# A minibinder against a Saprospirales DUF5606 domain

The binder covers a surface of strands and loops on a DUF5606 domain-containing protein from a Saprospirales bacterium, where exposed backbone lies among hydrophobic and charged side chains. The target shown may be one domain of the protein. All structures and outcomes here come from computer models, and none has been checked in the laboratory.

Target sequence: MKKVNFEDLISVSGMPGLFKMVANRPNGLIVENPVDGKRKFCSLRKHQFTPLAGVSIYTMTDATPIPDILKILHQIDQREETTVSDKISTDDQRTIFEEAVPDYDPDRVSSGDIKKVIKWYCFLRETEIIDFDSLAEEEE

Starting binder, 66 residues: SRDSLEYLVKARYNTKDGPVEVATNFLYYPGESRKEIVRKLARENGISDDVDYRRVALDMTTIPPQ

The binder's third strand runs along the target, making backbone hydrogen bonds with target Phe49, Gly54 and Ser56. Its first two strands reach target Met21, Asn24 and Pro51. Each variant carries one binder mutation and is compared with the baseline, the best design up to that point.

Variant 1. Ala57 to Pro is computed to be strongly unfavorable. Ala57, in the third strand, rests against target Tyr58, and the variant yields no reliable model of the complex. Proline restricts the backbone and removes an amide hydrogen, but without a structure it is unclear whether either matters here. Ala57 stays.

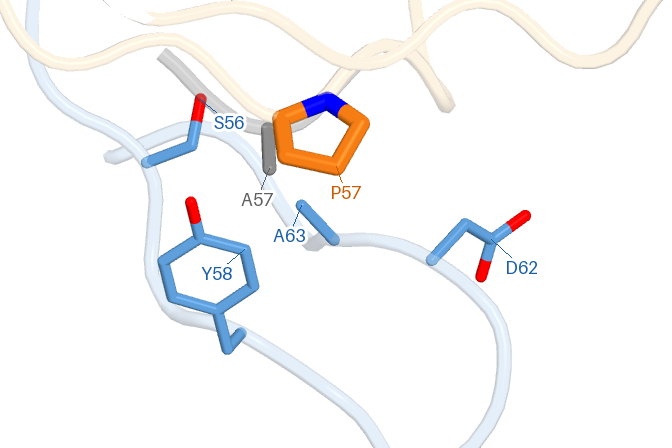
Ala57 to Pro beside target Ser56, Tyr58, Asp62 and Ala63, with the old side chain in gray, the new one in orange and target residues in blue. The close-ups each come from a single predicted structure, whose polar contacts are dashed; the text follows the consensus of the predictions, so the two can differ.

Variant 2. Arg34 to Trp is computed to be unfavorable. From the binder's helix, the arginine lies against target Ala53 and Pro65. With tryptophan, the binder cannot be placed with confidence. A rigid aromatic ring may be a poor substitute for a flexible chain with a polar tip, and the baseline keeps Arg34.

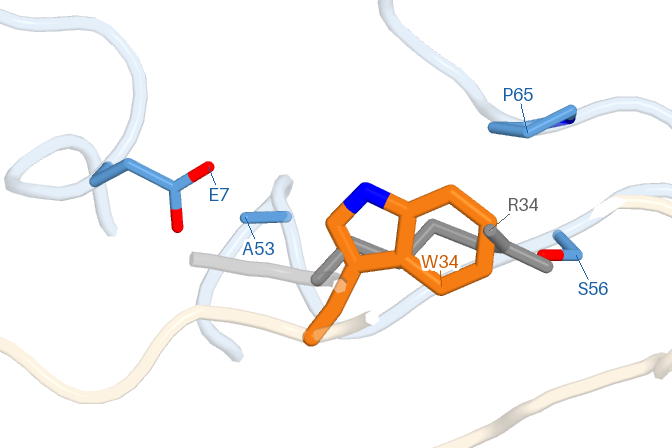
Arg34 to Trp near target Glu7, Ala53, Ser56 and Pro65.

Variant 3. Glu32 to Gln is computed to be about neutral. This loop glutamate only grazes target Glu7 and Ala53, and glutamine grazes just Glu7. Removing a negative charge near an acidic residue might seem useful, but the position is probably too peripheral for it to count. The mutation is not kept.

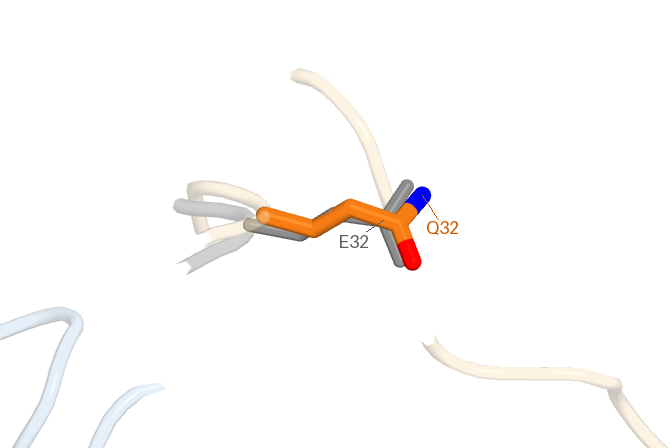
Glu32 to Gln, with no target residue close enough to be drawn.

Variant 4. For Arg54 to Tyr, the computed effect is unfavorable. The loop arginine forms a salt bridge with target Asp68, while the tyrosine variant has no dependable bound structure. Loss of the positive charge is a plausible cause, so far as one can tell without a model. Arg54 remains.

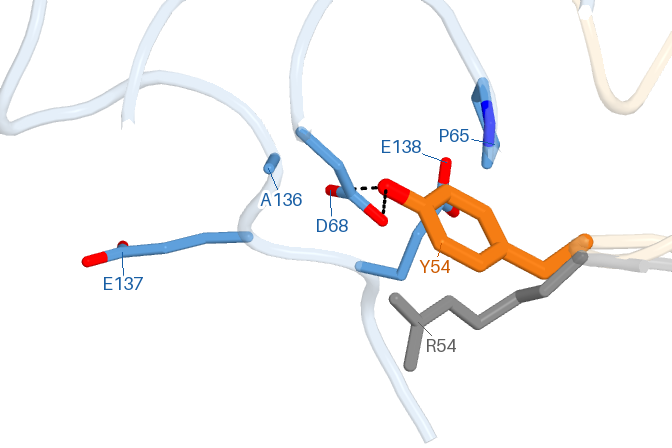
Arg54 to Tyr near target Pro65, Asp68, Glu137 and Glu138.

Variant 5. Asp59 to Met is computed to be unfavorable. The aspartate sits in the third strand, in only marginal contact with target Gly54, and the methionine variant's placement is uncertain. So light a contact does not explain the result. Asp59 is retained.

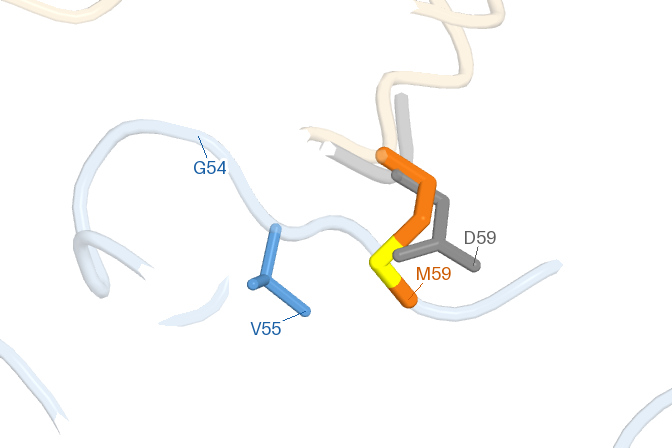
Asp59 to Met beside target Gly54 and Val55.

Variant 6. Replacing Tyr28 with Lys is computed to be unfavorable. The tyrosine, in the second strand, lies against target Met21 and Pro51, whereas lysine merely brushes target Asn24. Binder Pro30 also loses contact with target Met21 and Asn24. A broad ring likely covers this nonpolar patch better than a thin, charged chain, and Tyr28 stays.

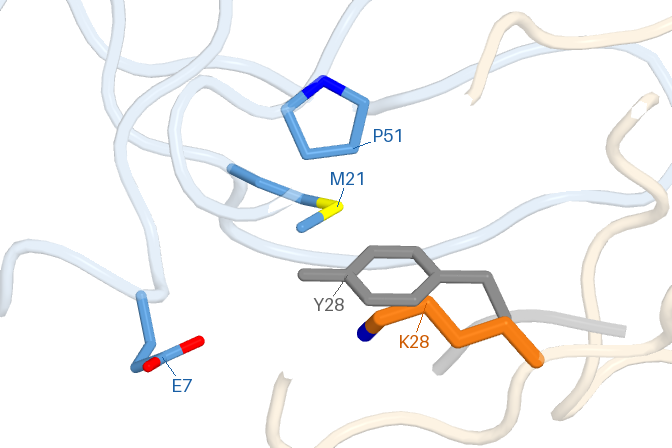
Tyr28 to Lys near target Glu7, Met21 and Pro51.

Variant 7. Tyr53 to Trp is computed to be strongly favorable. Neither residue at this loop position keeps a lasting contact with the target. The gains appear elsewhere: binder Asp3 now meets target Arg25 and Pro26, and binder Leu5 meets target Gly28. The larger ring may change how the binder folds or sits, though the contacts do not reveal how. This variant becomes the baseline.

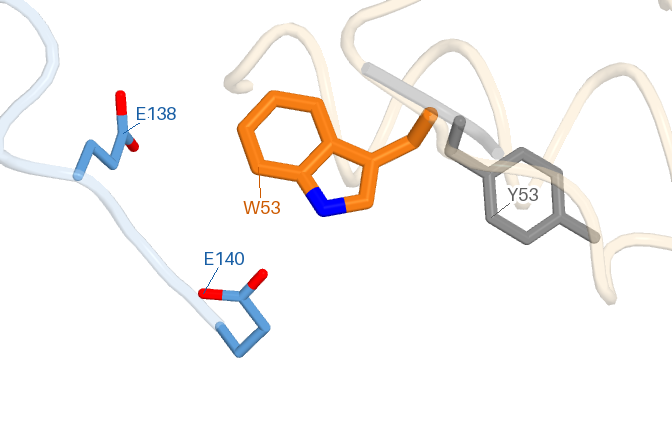
Tyr53 to Trp with target Glu138 and Glu140.

Variant 8. Asn14 to Gly is computed to be unfavorable. The first-strand asparagine hydrogen-bonds to the backbone of target Thr61, and glycine holds no stable contact. Binder Asp3 also leaves target Arg25 and Pro26. The missing hydrogen bond may account for the result, as may glycine's tendency to loosen a strand. The baseline keeps Asn14.

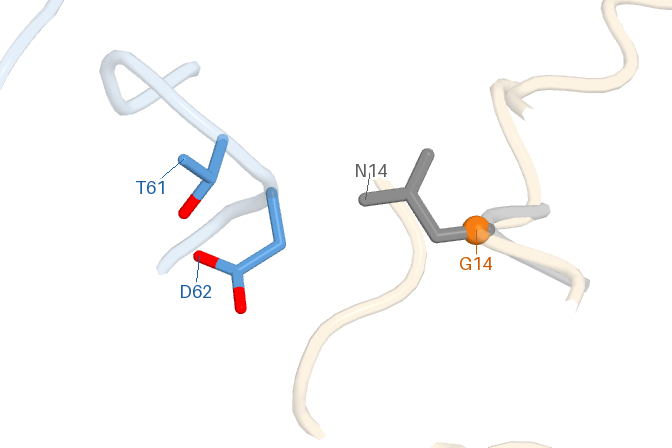
Asn14 to Gly beside target Thr61 and Asp62.

Variant 9. Ala57 to Pro, this time with Trp53 present, is computed to be roughly neutral. Proline keeps the contact with target Tyr58 and adds target Asp62 and Ala63, while binder Arg55 gains a hydrogen bond to the Ala63 backbone. In exchange, binder Arg12 loses target Tyr58 and Asp62, and binder Arg34 loses its bond to target Val55. These changes seem to cancel, and Ala57 stays. The contrast with variant 1 shows that a mutation's computed effect can depend on the rest of the binder.

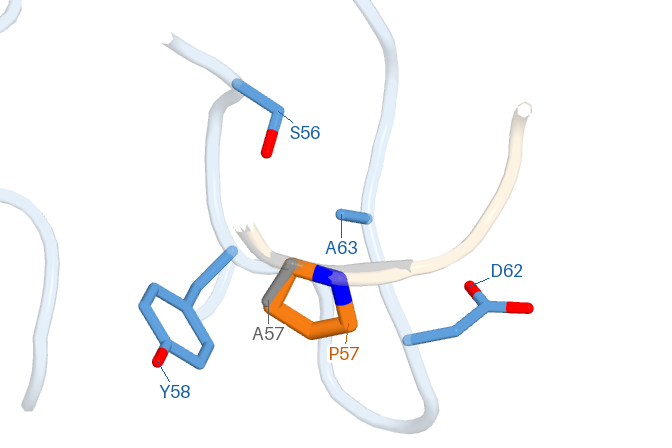
Ala57 to Pro with target Ser56, Tyr58, Asp62 and Ala63.

Variant 10. The computed effect of Arg34 to Phe is strongly unfavorable. In this baseline, the arginine touches target Pro65 and hydrogen-bonds to target Ser56 and the Val55 backbone. Phenylalanine instead lies against target Glu7, Pro51, Ala53 and Gly54, and binder Asp3 loses its packing with target Asn24, Arg25 and Pro26. Together with variant 2, this suggests that aromatic bulk cannot replace arginine's reach and hydrogen bonding. Arg34 is kept.

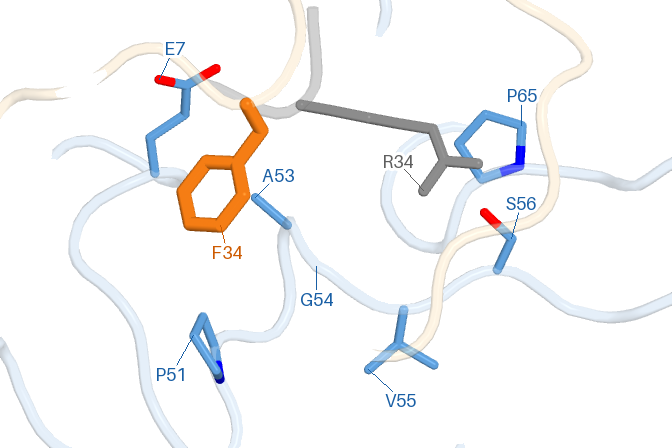
Arg34 to Phe among target Glu7, Pro51, Ala53, Gly54, Val55, Ser56 and Pro65.

Variant 11. Pro65 to Trp is computed to be strongly unfavorable. The proline, in the binder's C-terminal loop, rests on target Leu44. Tryptophan keeps that contact and adds target Asn27 and Arg45, and binder Arg54 picks up target Glu138. However, binder Asp3 and Leu5 lose target Arg25, Pro26 and Gly28. The bulky ring may displace the binder's N-terminal segment, or the tail may need proline's stiffness. Binder Pro65 remains.

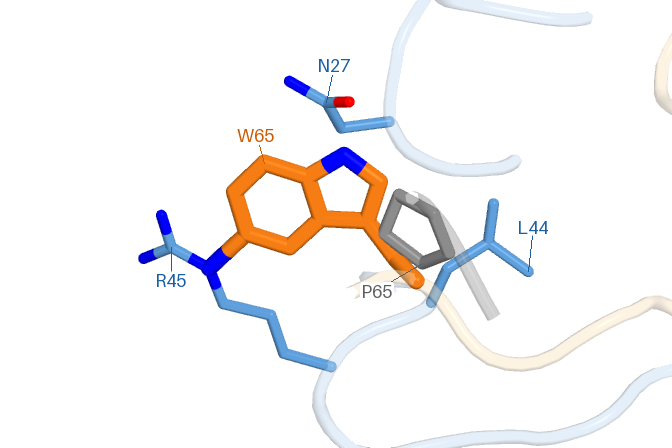
Pro65 to Trp beside target Asn27, Leu44 and Arg45.

Variant 12. Tyr7 to Met is computed to be unfavorable. Both side chains reach from the first strand to target Pro51. Around them, backbone hydrogen bonding to target Asn24 shifts from binder Asp3 to Arg2 and Ser4, Asp3 loses its packing on target Asn24 and Arg25, and binder Thr61 gains a bond to the backbone of target Phe49. A flat aromatic ring may suit the proline better than flexible methionine does. Tyr7 stays.

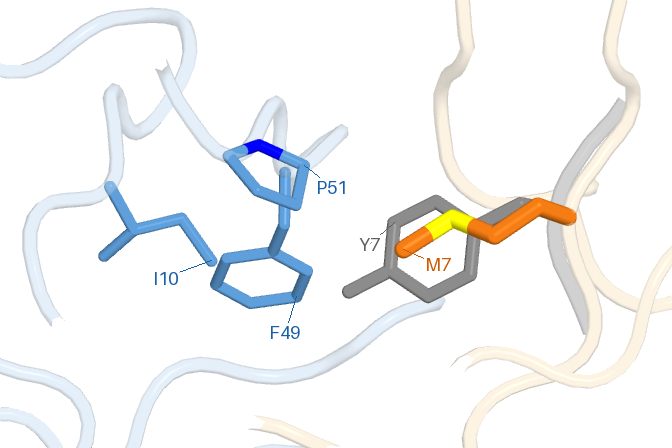
Tyr7 to Met near target Ile10, Phe49 and Pro51.

Variant 13. Changing Arg54 to Trp is computed to be strongly unfavorable. The arginine's salt bridge in this baseline is with target Glu139. Tryptophan gives that up to lie against target Pro65, Pro67, Asp68 and Glu138, with a hydrogen bond to Asp68. Binder Arg34 also loses its bond to target Val55, and binder Asp3 leaves target Arg25 and Pro26. Added packing apparently does not replace a positive charge in these acidic surroundings, and the mutation is dropped.

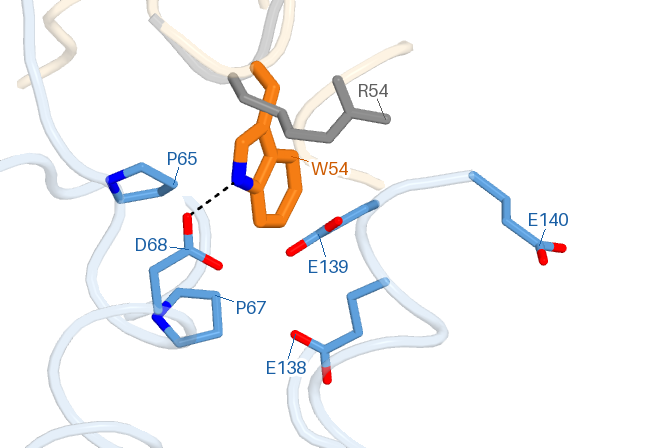
Arg54 to Trp among target Pro65, Pro67, Asp68, Glu138 and Glu139.

Variant 14. Arg54 to Glu is computed to be strongly unfavorable. The salt bridge to target Glu139 disappears, and glutamate only skims target Ala63 and Pro65. Binder Arg34 loses its bonds to target Val55 and Ser56, and binder Ile37 leaves target Ala53. Charge repulsion may contribute, but what tyrosine, tryptophan and glutamate share is the lack of a positive charge. Arg54 stays.

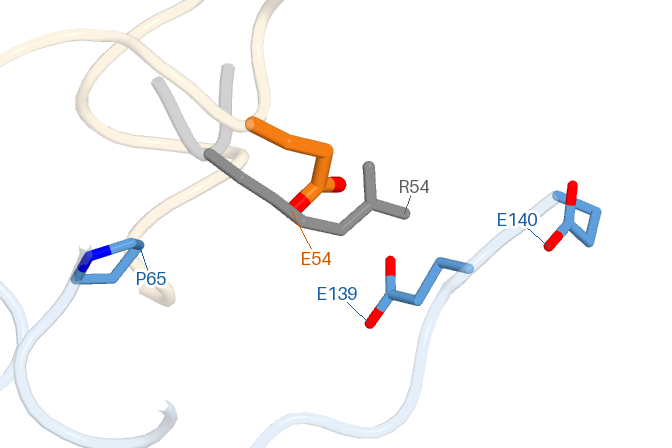
Arg54 to Glu near target Pro65, Glu139 and Glu140.

Variant 15. For Arg12 to Trp, the computed effect is strongly unfavorable. The first-strand arginine lies on target Tyr58 and hydrogen-bonds to the backbone of target Asp62, though it is also near the positive target Arg108. Tryptophan removes that charge pairing and touches target Tyr58, Thr61 and Asp62, but the hydrogen bond is gone. Binder Asp3 loses target Arg25 and Pro26, and binder Ile37 loses target Ala53. The lost bond or the added bulk may outweigh any relief from repulsion, and Arg12 is retained.

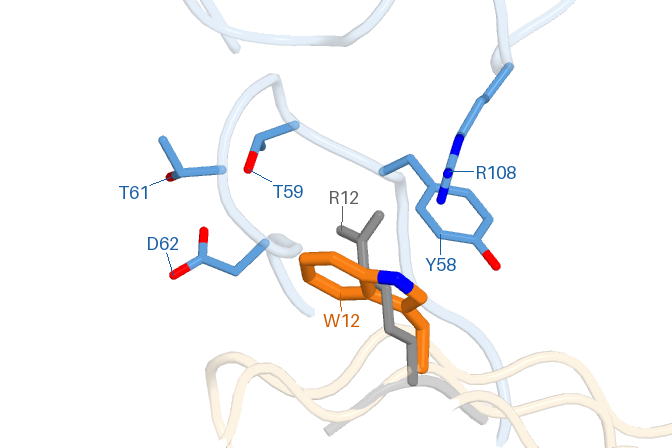
Arg12 to Trp beside target Tyr58, Thr61, Asp62 and Arg108.

Variant 16. Pro30 to Phe is computed to be favorable. The loop proline touches target Met21 and Asn24, while phenylalanine extends over target Met21, Val22 and Ala23, probably covering this nonpolar stretch more fully. Binder Asp3 gains target Ala23 and changes how it bonds to target Asn24, and binder Ser4 adds a backbone hydrogen bond to Asn24. Asp3 also leaves target Arg25 and Pro26, so that loss alone is unlikely to explain the earlier unfavorable results. This variant becomes the baseline.

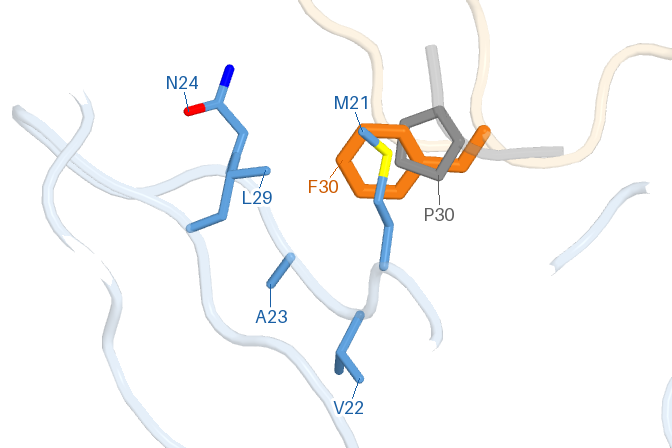
Pro30 to Phe beside target Met21, Val22, Ala23, Asn24 and Leu29.

The best design overall combines Tyr53 to Trp with Pro30 to Phe. The pair is computed to be strongly favorable relative to the start, and the interface is predicted with confidence.

Final binder: SRDSLEYLVKARYNTKDGPVEVATNFLYYFGESRKEIVRKLARENGISDDVDWRRVALDMTTIPPQ

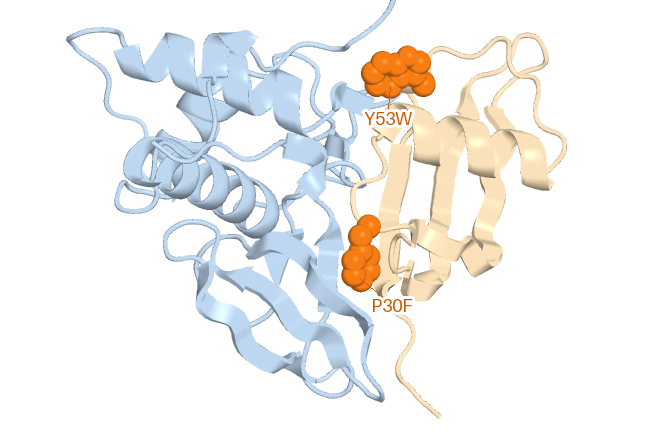
The final complex, with the target in pale blue, the binder in pale orange and the side chains that differ from the start as orange spheres.

Against this target, the predictions favor a binder whose third strand and flanking residues, Val56 to Thr62, follow the stretch from target Gln48 to Tyr58, with backbone hydrogen bonds and nonpolar packing from binder Leu58 and Met60. Aromatic side chains are favored at binder positions 7, 28 and 30, over target Pro51 and Met21 to Ala23. Tryptophan is preferred to tyrosine at binder position 53, apparently for an indirect reason.

The polar positions favor binder Arg34 bonding to target Val55 and Ser56, and binder Asn14 bonding to target Thr61. Binder Arg12 and Arg54 also do better than every replacement tried, although their earlier hydrogen bond and salt bridge are not evident in the final model. The predictions argue against aromatic rings in place of these three arginines, a negative charge at 54, lysine at 28, glycine at 14, methionine at 7 or 59, and tryptophan at 65. A side chain that touches more of the target does not by itself give a better predicted design.